# Tuning an antibody Fv against a Proteus mirabilis protein

The target is the M10 family metallopeptidase C-terminal domain-containing protein from Proteus mirabilis.

Target sequence: AGEGDDEIYLGTGTHHVTGGQGNDTFKFFCYDGIESNSSIYDFEKKSDKLIILNRDYKEIDVLKLKPVDKLSGNKNEISLNHDNQANKTIIEISTSHNNNKSHIHIETVGIFNYDDLFAV

Starting heavy (HC) and light (LC) variable domains, each numbered sequentially: VH: QVQLVQSGAEVKKTGSSVKVSCKASGYTFNYHRMHWVRQAPGQALEWMGHFDPSDNTIKYNDKFKGRVTLTVDRSMSTAYMELSSLRSEDTAMYYCKTHRLVFVYWGQGTMVTVSS VL: DIVMTQSPDSLAVSLGERATINCKSSQSLYNSRFGRNLLTWYQQKPGQPPKLLIYWASNRASGVPDRFSGSGSGTDFTLTISSLQAEDVAVYYCQNRLDYPLTFGQGTKVEIK

Folding the sequences together gives this model.
Amino acid sequence: AGEGDDEIYLGTGTHHVTGGQGNDTFKFFCYDGIESNSSIYDFEKKSDKLIILNRDYKEIDVLKLKPVDKLSGNKNEISLNHDNQANKTIIEISTSHNNNKSHIHIETVGIFNYDDLFAV
Amino acid sequence: QVQLVQSGAEVKKTGSSVKVSCKASGYTFNYHRMHWVRQAPGQALEWMGHFDPSDNTIKYNDKFKGRVTLTVDRSMSTAYMELSSLRSEDTAMYYCKTHRLVFVYWGQGTMVTVSS
Amino acid sequence: DIVMTQSPDSLAVSLGERATINCKSSQSLYNSRFGRNLLTWYQQKPGQPPKLLIYWASNRASGVPDRFSGSGSGTDFTLTISSLQAEDVAVYYCQNRLDYPLTFGQGTKVEIK
Repeated sequence: AGEGDDEIYLGTGTHHVTGGQGNDTFKFFCYDGIESNSSIYDFEKKSDKLIILNRDYKEIDVLKLKPVDKLSGNKNEISLNHDNQANKTIIEISTSHNNNKSHIHIETVGIFNYDDLFAV
Repeated sequence: QVQLVQSGAEVKKTGSSVKVSCKASGYTFNYHRMHWVRQAPGQALEWMGHFDPSDNTIKYNDKFKGRVTLTVDRSMSTAYMELSSLRSEDTAMYYCKTHRLVFVYWGQGTMVTVSS
Repeated sequence: DIVMTQSPDSLAVSLGERATINCKSSQSLYNSRFGRNLLTWYQQKPGQPPKLLIYWASNRASGVPDRFSGSGSGTDFTLTISSLQAEDVAVYYCQNRLDYPLTFGQGTKVEIK
């Protein structure tokens, strides 16, 4: 593991992640069969970024995902919620027809909105 | 369904103030910045500032030299823009705007007319 | 402040012909964190609030017809309507999304010739 700018790939499973110093990129796979639950403890909103990958390692344009308050089971949705008491931001993404088949759950320490996480 | 509903048109005298409201529904107010943009008749769009309800940070366009005050009422999911020391050139349509990624929502606009 | 300059101020184009609108920024709009140019295009039809067309200089927003395309990088950007339709009569604005204040260009009015 090097100092500086890290790329961290996250697939199925439960992950507890610290990127460390530098400009870190957290890459999450999201396609049928992916079920992940990740906690990022040191996300830095001015320098770190979140990337969503399909099965072909190509970036999904998260700006085209439909923002919803709660995932509905429809494909290509994203939700963002805050837990202010726990100082957490909770992001959920689905890219399948069935939420149970492709679901990313991301918790970051800190309160972030869409503009902090994704440039528009 | 996301909706931004603004307060009604205002006619104001030079030197007074106006406060425009923007009530949001259909999404969680606290997760998205609220922007204010104005447009004088026949003129370009002008960004006035934004309020970020997630952390209470505010950005102003310095062009207005402290005449703009942005506030929110989270319990009512409502944003406010107050413009003080009104001048005739402040006659414009005032819009609130938010965006949820590529889904951009604008209020219907509030016409503010300033006369002597 | 980043100054956004559009050209031309107005443009008359025959139905089915290409319309080209330029936008120049006083400094680069490239954001190295995201690897994108933070330049946005809007369409505003008479009596309506603006509508998002293009983000990141070249990405079409959802529901925007394929005839709209954006290109360019750094300080020089272009919006192209490949085959003008009657419903495309509007004023088009570019906006700086890189740094505050989030300034707009002066607008380009597109009309049918």

Every structure and binding effect here is a computed prediction, and none has been measured.

## 1. What does HC Y31W + LC R36K + LC R97L do?

Prediction: Binding is much weaker, and no reliable pose emerges. In the starting design, HC Y31 (CDR-H1) lies against target L80, N81 and H82, LC R36 (CDR-L1) forms a salt bridge with target E59, and LC R97 (CDR-L3) hydrogen-bonds to the target V120 backbone. With all three changed, the blame cannot be assigned.

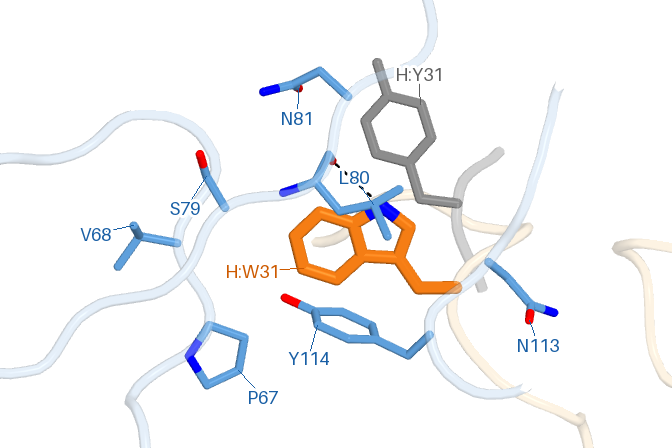
HC Y31W near target L80, N81 and Y114, with the old side chain gray, the new one orange and target residues blue. These views use one predicted model apiece and draw its polar contacts as dashes; some don't hold up in repeat predictions, and the text doesn't count them.

## 2. How does HC Y31F fare?

Prediction: Binding is about unchanged, so the starting design remains the running best. Phenylalanine still rests on target L80, N81 and H82 but loses tyrosine's hydrogen bonds to N81 and the H82 backbone. Those bonds appear to add little.

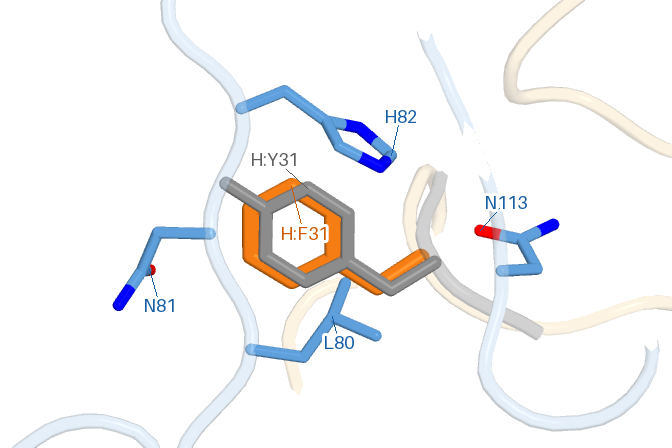
HC Y31F beside target L80, N81 and H82.

## 3. What happens with HC V102A?

Prediction: The mutation is expected to help, and this candidate becomes the running best. Alanine keeps this CDR-H3 position against target L63 and adds a backbone-to-backbone hydrogen bond with it, perhaps because a smaller side chain lets the loop approach. Elsewhere, HC Y31 reaches target Y114, while HC R100 loses its salt bridge to target D69.

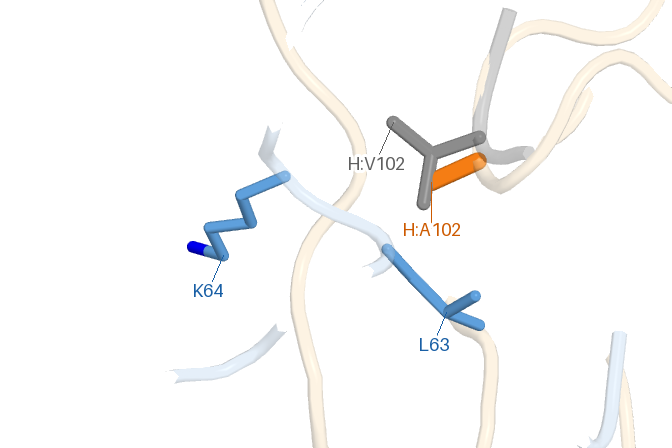
HC V102A with target L63 and K64.

## 4. What about HC Y31D + P53T + F103Y?

Prediction: The calculation shows no clear preference, and the running best stands. HC D31 holds only target H82, giving up tyrosine's broad packing. HC position 53 (CDR-H2) has no lasting contact either way. HC Y103 (CDR-H3) stays on target K66 and P67 and adds a hydrogen bond to the K64 backbone. Gains and losses may cancel.

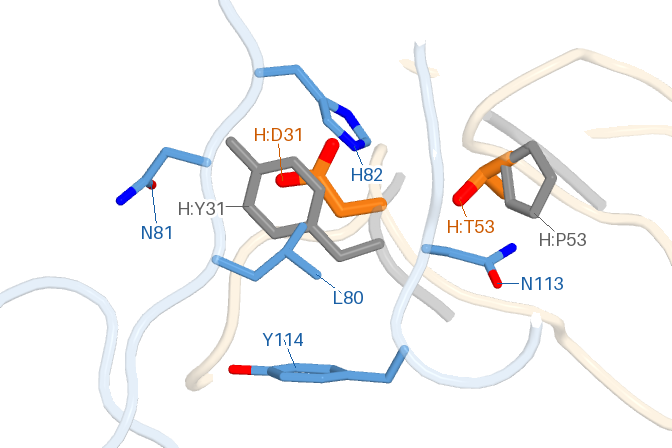
HC Y31D and P53T, with target L80, N81, H82 and Y114.

## 5. How does HC R100W compare?

Prediction: This candidate is predicted to bind far more weakly. In CDR-H3, arginine sits against target P67 and hydrogen-bonds to its backbone, whereas tryptophan keeps only the packing. HC H99 also loses target V120, and HC Y31 loses target Y114, suggesting that the bulky ring disturbs the surrounding fit.

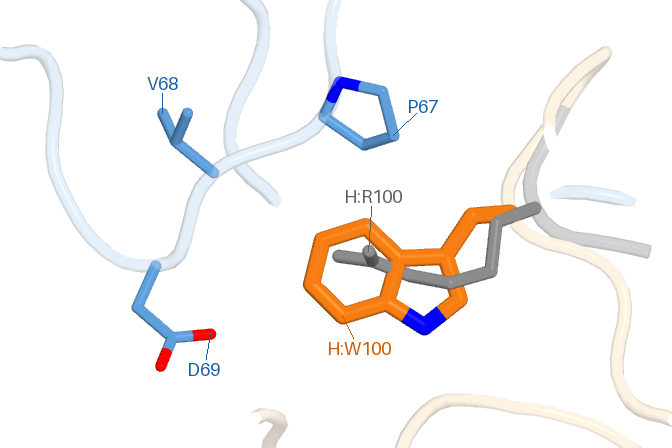
HC R100W near target P67, V68 and D69.

## 6. What comes of HC R100Y + HC L101W + LC Y55D?

Prediction: The combination is strongly disfavored, with no dependable pose. Besides replacing HC R100, it enlarges HC L101, which nestles against target L63, P67 and Y114. It also swaps framework residue LC Y55, a hydrogen-bond partner of target D61, for a negative charge. Crowding and repulsion are both plausible, but neither is isolated.

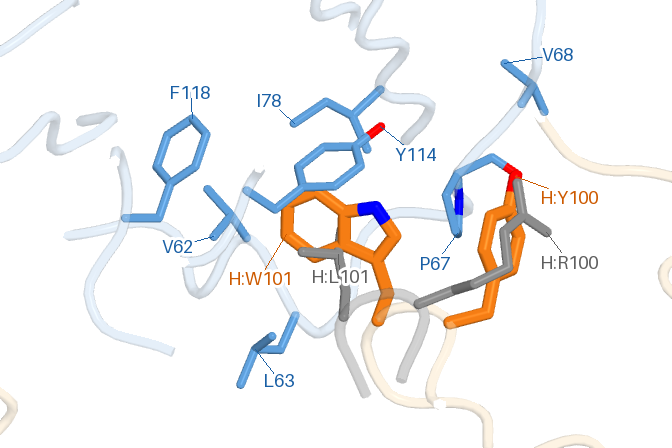
HC R100Y and L101W among target L63, P67, Y114 and F118.

## 7. What is the effect of HC R100G?

Prediction: Glycine is expected to hurt badly, and the complex has no trustworthy pose. It leaves no side chain to cover target P67 and may make CDR-H3 too flexible.

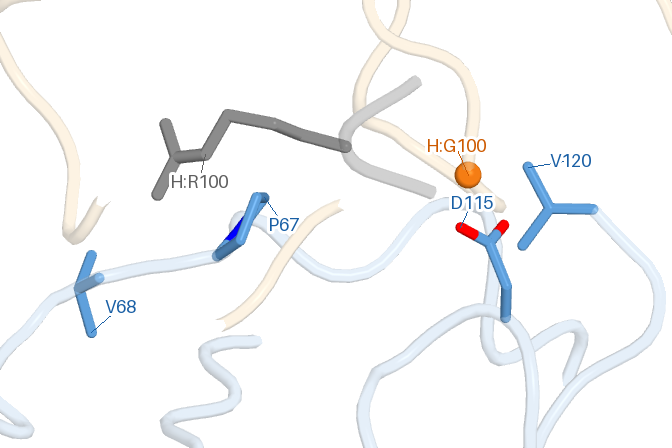
HC R100G laid onto the running best's pose, near target P67 and V68.

## 8. Where does HC P53L lead?

Prediction: Binding is stronger, making this the running best. Neither proline nor leucine keeps a contact with the target, so direct contacts do not explain the gain. A change in CDR-H2 shape may be responsible. Elsewhere, HC R100 regains its salt bridge to target D69 and HC L101 meets target V62, while HC Y31 loses target Y114 and LC Y55 loses target K64.

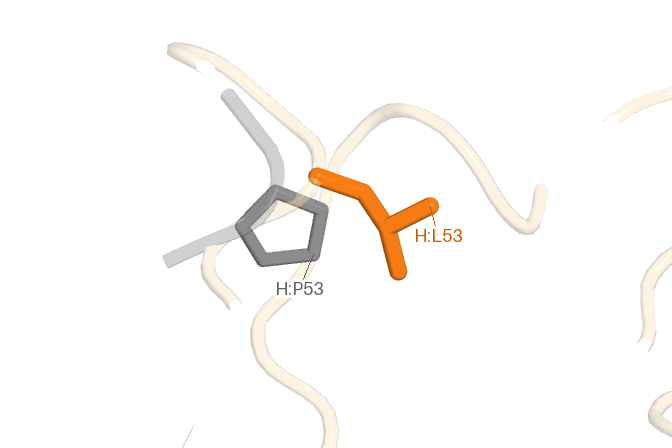
HC P53L, with no target residue close enough to draw.

## 9. What does HC Y27S + N30L + H32K do?

Prediction: These CDR-H1 mutations are heavily disfavored by the calculation. HC S27 hydrogen-bonds to target D69, which tyrosine only grazed. However, HC L30 loses a faint contact with target H82, and HC K32 gives up histidine's packing on target Y114. That lost ring contact is a suspect, though any of the three could contribute.

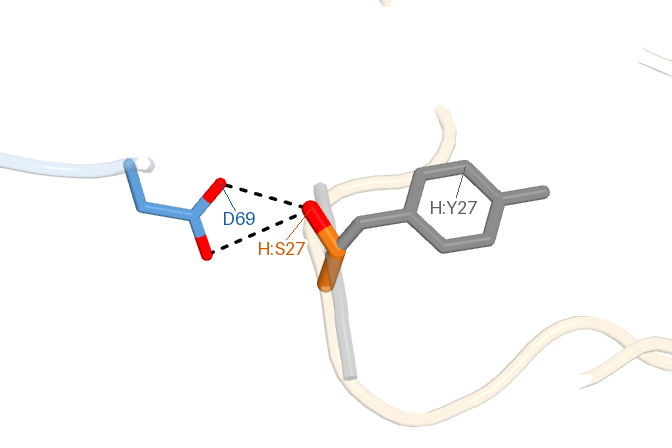
HC Y27S beside target D69.

## 10. How does HC R100L fare?

Prediction: Binding holds roughly steady, and the running best keeps its arginine. Leucine still rests on target P67 but gives up the hydrogen bond to its backbone, the contact with Y114 and the salt bridge with D69. Set beside the tryptophan and glycine results, this suggests that a moderately sized, nonaromatic chain over P67 matters more than charge.

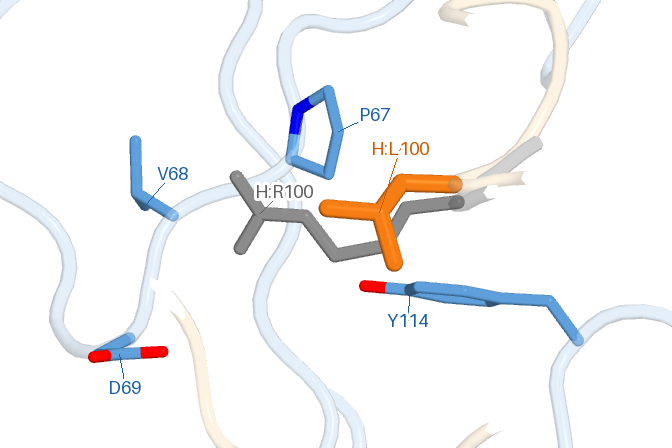
HC R100L with target P67, D69 and Y114.

## 11. What happens with HC S54N?

Prediction: The mutation is expected to hurt. Serine in CDR-H2 hydrogen-bonds to target N113. Asparagine merely leans on N113 and bonds to target H82 instead, apparently a poor trade.

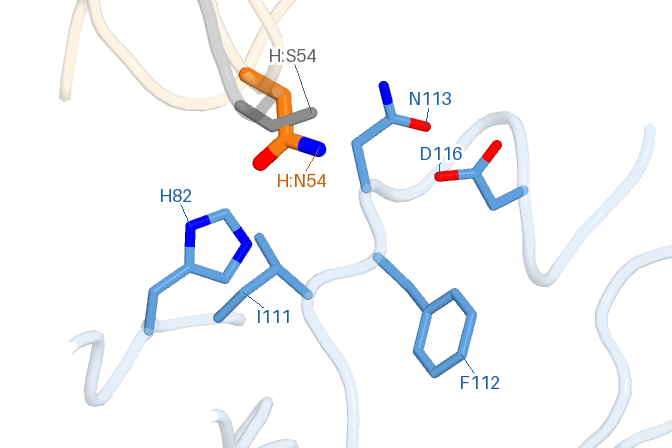
HC S54N near target H82, I111 and N113.

## 12. What about HC S54Q?

Prediction: Binding is weaker than for the running best. Glutamine spreads across target H82, I111 and N113 but lacks serine's hydrogen bond. Both amides lose that bond, so a short hydroxyl side chain seems to suit this spot better than extra reach.

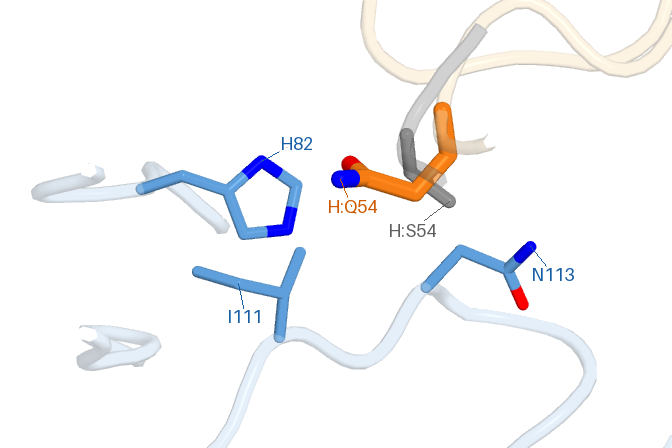
HC S54Q against target H82, I111 and N113.

## 13. How does LC R97F compare?

Prediction: This candidate is predicted to bind much more weakly, and its pose is uncertain. Phenylalanine cannot supply arginine's hydrogen bond to the backbone of target V120, the last residue shown. Losing that bond may also have harmed candidate 1, which placed leucine here.

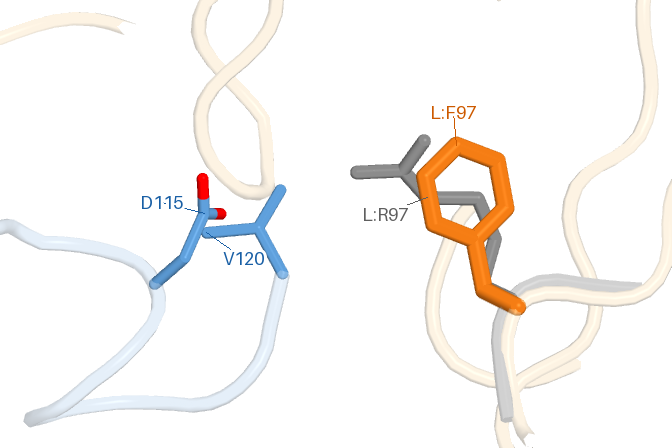
LC R97F laid onto the running best's pose, near target D115 and V120.

## 14. What comes of HC Y31D + S54I + A102T?

Prediction: Binding falls sharply, with no reliable pose. The mutations remove the HC Y31 ring from target L80, N81 and H82, take away the HC S54 hydroxyl that bonds to target N113, and restore a branched side chain beside target L63. Earlier candidates make the last two suspect, but their shares are unknown.

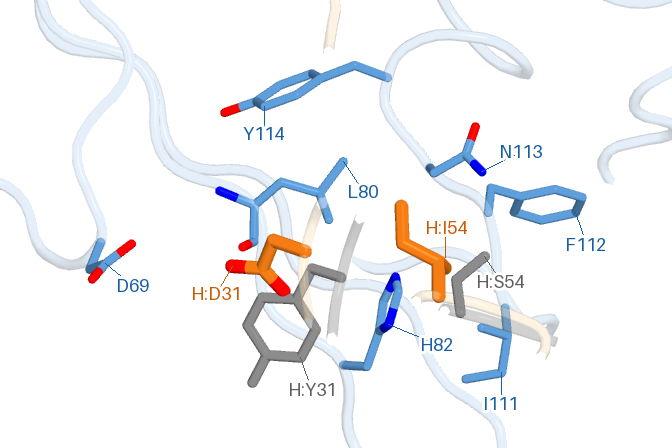
HC Y31D and S54I laid onto the running best's pose, near target L80, H82 and N113.

## 15. What does HC F103Y + LC Y30L + LC F34H do?

Prediction: The calculation favors this candidate, which becomes the running best. HC Y103 hydrogen-bonds to the target K64 backbone and extends its packing from K66 and P67 to K64 and L65. In CDR-L1, LC position 30 has no lasting contact before or after, while LC H34 keeps target F118 and A119 and trades L117 for K49. LC R33 loses hydrogen bonds to the backbones of target D48 and D116.

The tyrosine is a tempting explanation, but it also appears in the neutral candidate 4, and no mutation here is tested alone.

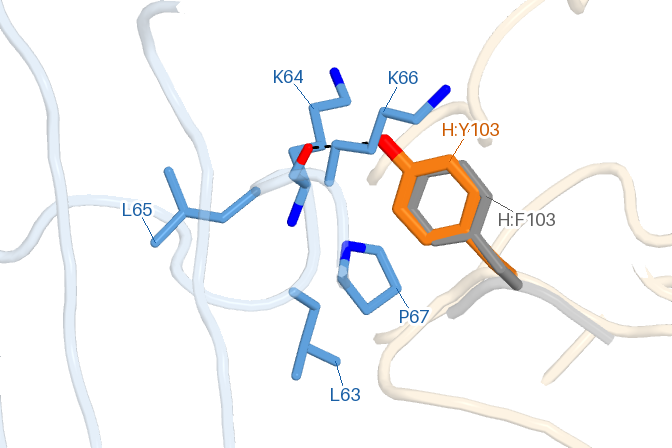
HC F103Y along target K64, L65, K66 and P67.

## 16. What is the effect of LC R60H?

Prediction: Binding is essentially level, and the running best stays. LC R60 (CDR-L2) hydrogen-bonds through its backbone to target K64, which histidine only brushes. This contact appears to matter little.

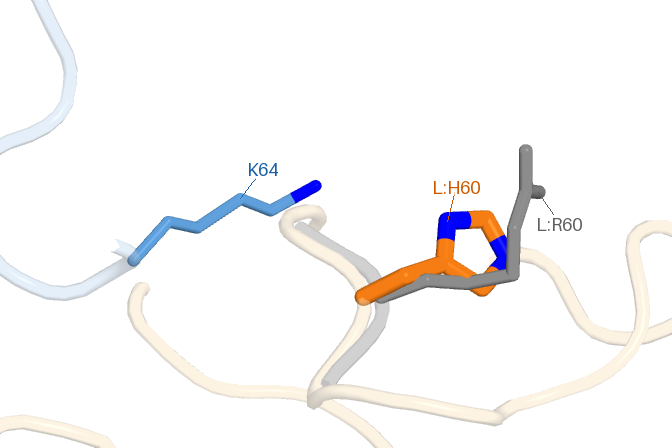
LC R60H beside target K64.

## What does this target want from a binder?

The overall best is candidate 15, carrying HC P53L + V102A + F103Y and LC Y30L + F34H. It has a confidently modelled interface and is predicted to bind far more tightly than the starting design.

Final sequences: VH: QVQLVQSGAEVKKTGSSVKVSCKASGYTFNYHRMHWVRQAPGQALEWMGHFDLSDNTIKYNDKFKGRVTLTVDRSMSTAYMELSSLRSEDTAMYYCKTHRLAYVYWGQGTMVTVSS VL: DIVMTQSPDSLAVSLGERATINCKSSQSLLNSRHGRNLLTWYQQKPGQPPKLLIYWASNRASGVPDRFSGSGSGTDFTLTISSLQAEDVAVYYCQNRLDYPLTFGQGTKVEIK

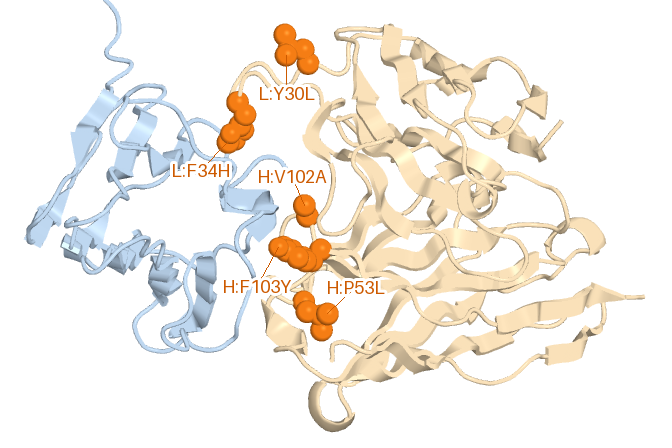
The final complex, with the target pale blue, the binder pale orange and side chains that differ from the start as orange spheres.

The predictions favor a CDR-H3 that fits closely along target L63 to P67: arginine or leucine at HC 100 and a small alanine at HC 102. Leucine is retained at HC 101, and tyrosine at HC 103 belongs to a favored combination. They also favor serine at HC 54 for target N113, arginine at LC 97 for the target V120 backbone, and leucine over proline at HC 53, away from direct contact. At HC 31, tyrosine and phenylalanine serve about equally.

The modelled interface also pairs HC R33 with target D115 and D116, HC D55 with target K45, and LC R36 with target E59. HC H32 rests on target Y114, and LC Y55 and W56 cover target D61 and L63. None of these positions is tested alone.

The calculations argue against tryptophan or glycine at HC 100, amides at HC 54 and phenylalanine at LC 97. Overall, they favor side chains sized to their sites and well-placed hydrogen bonds over added bulk.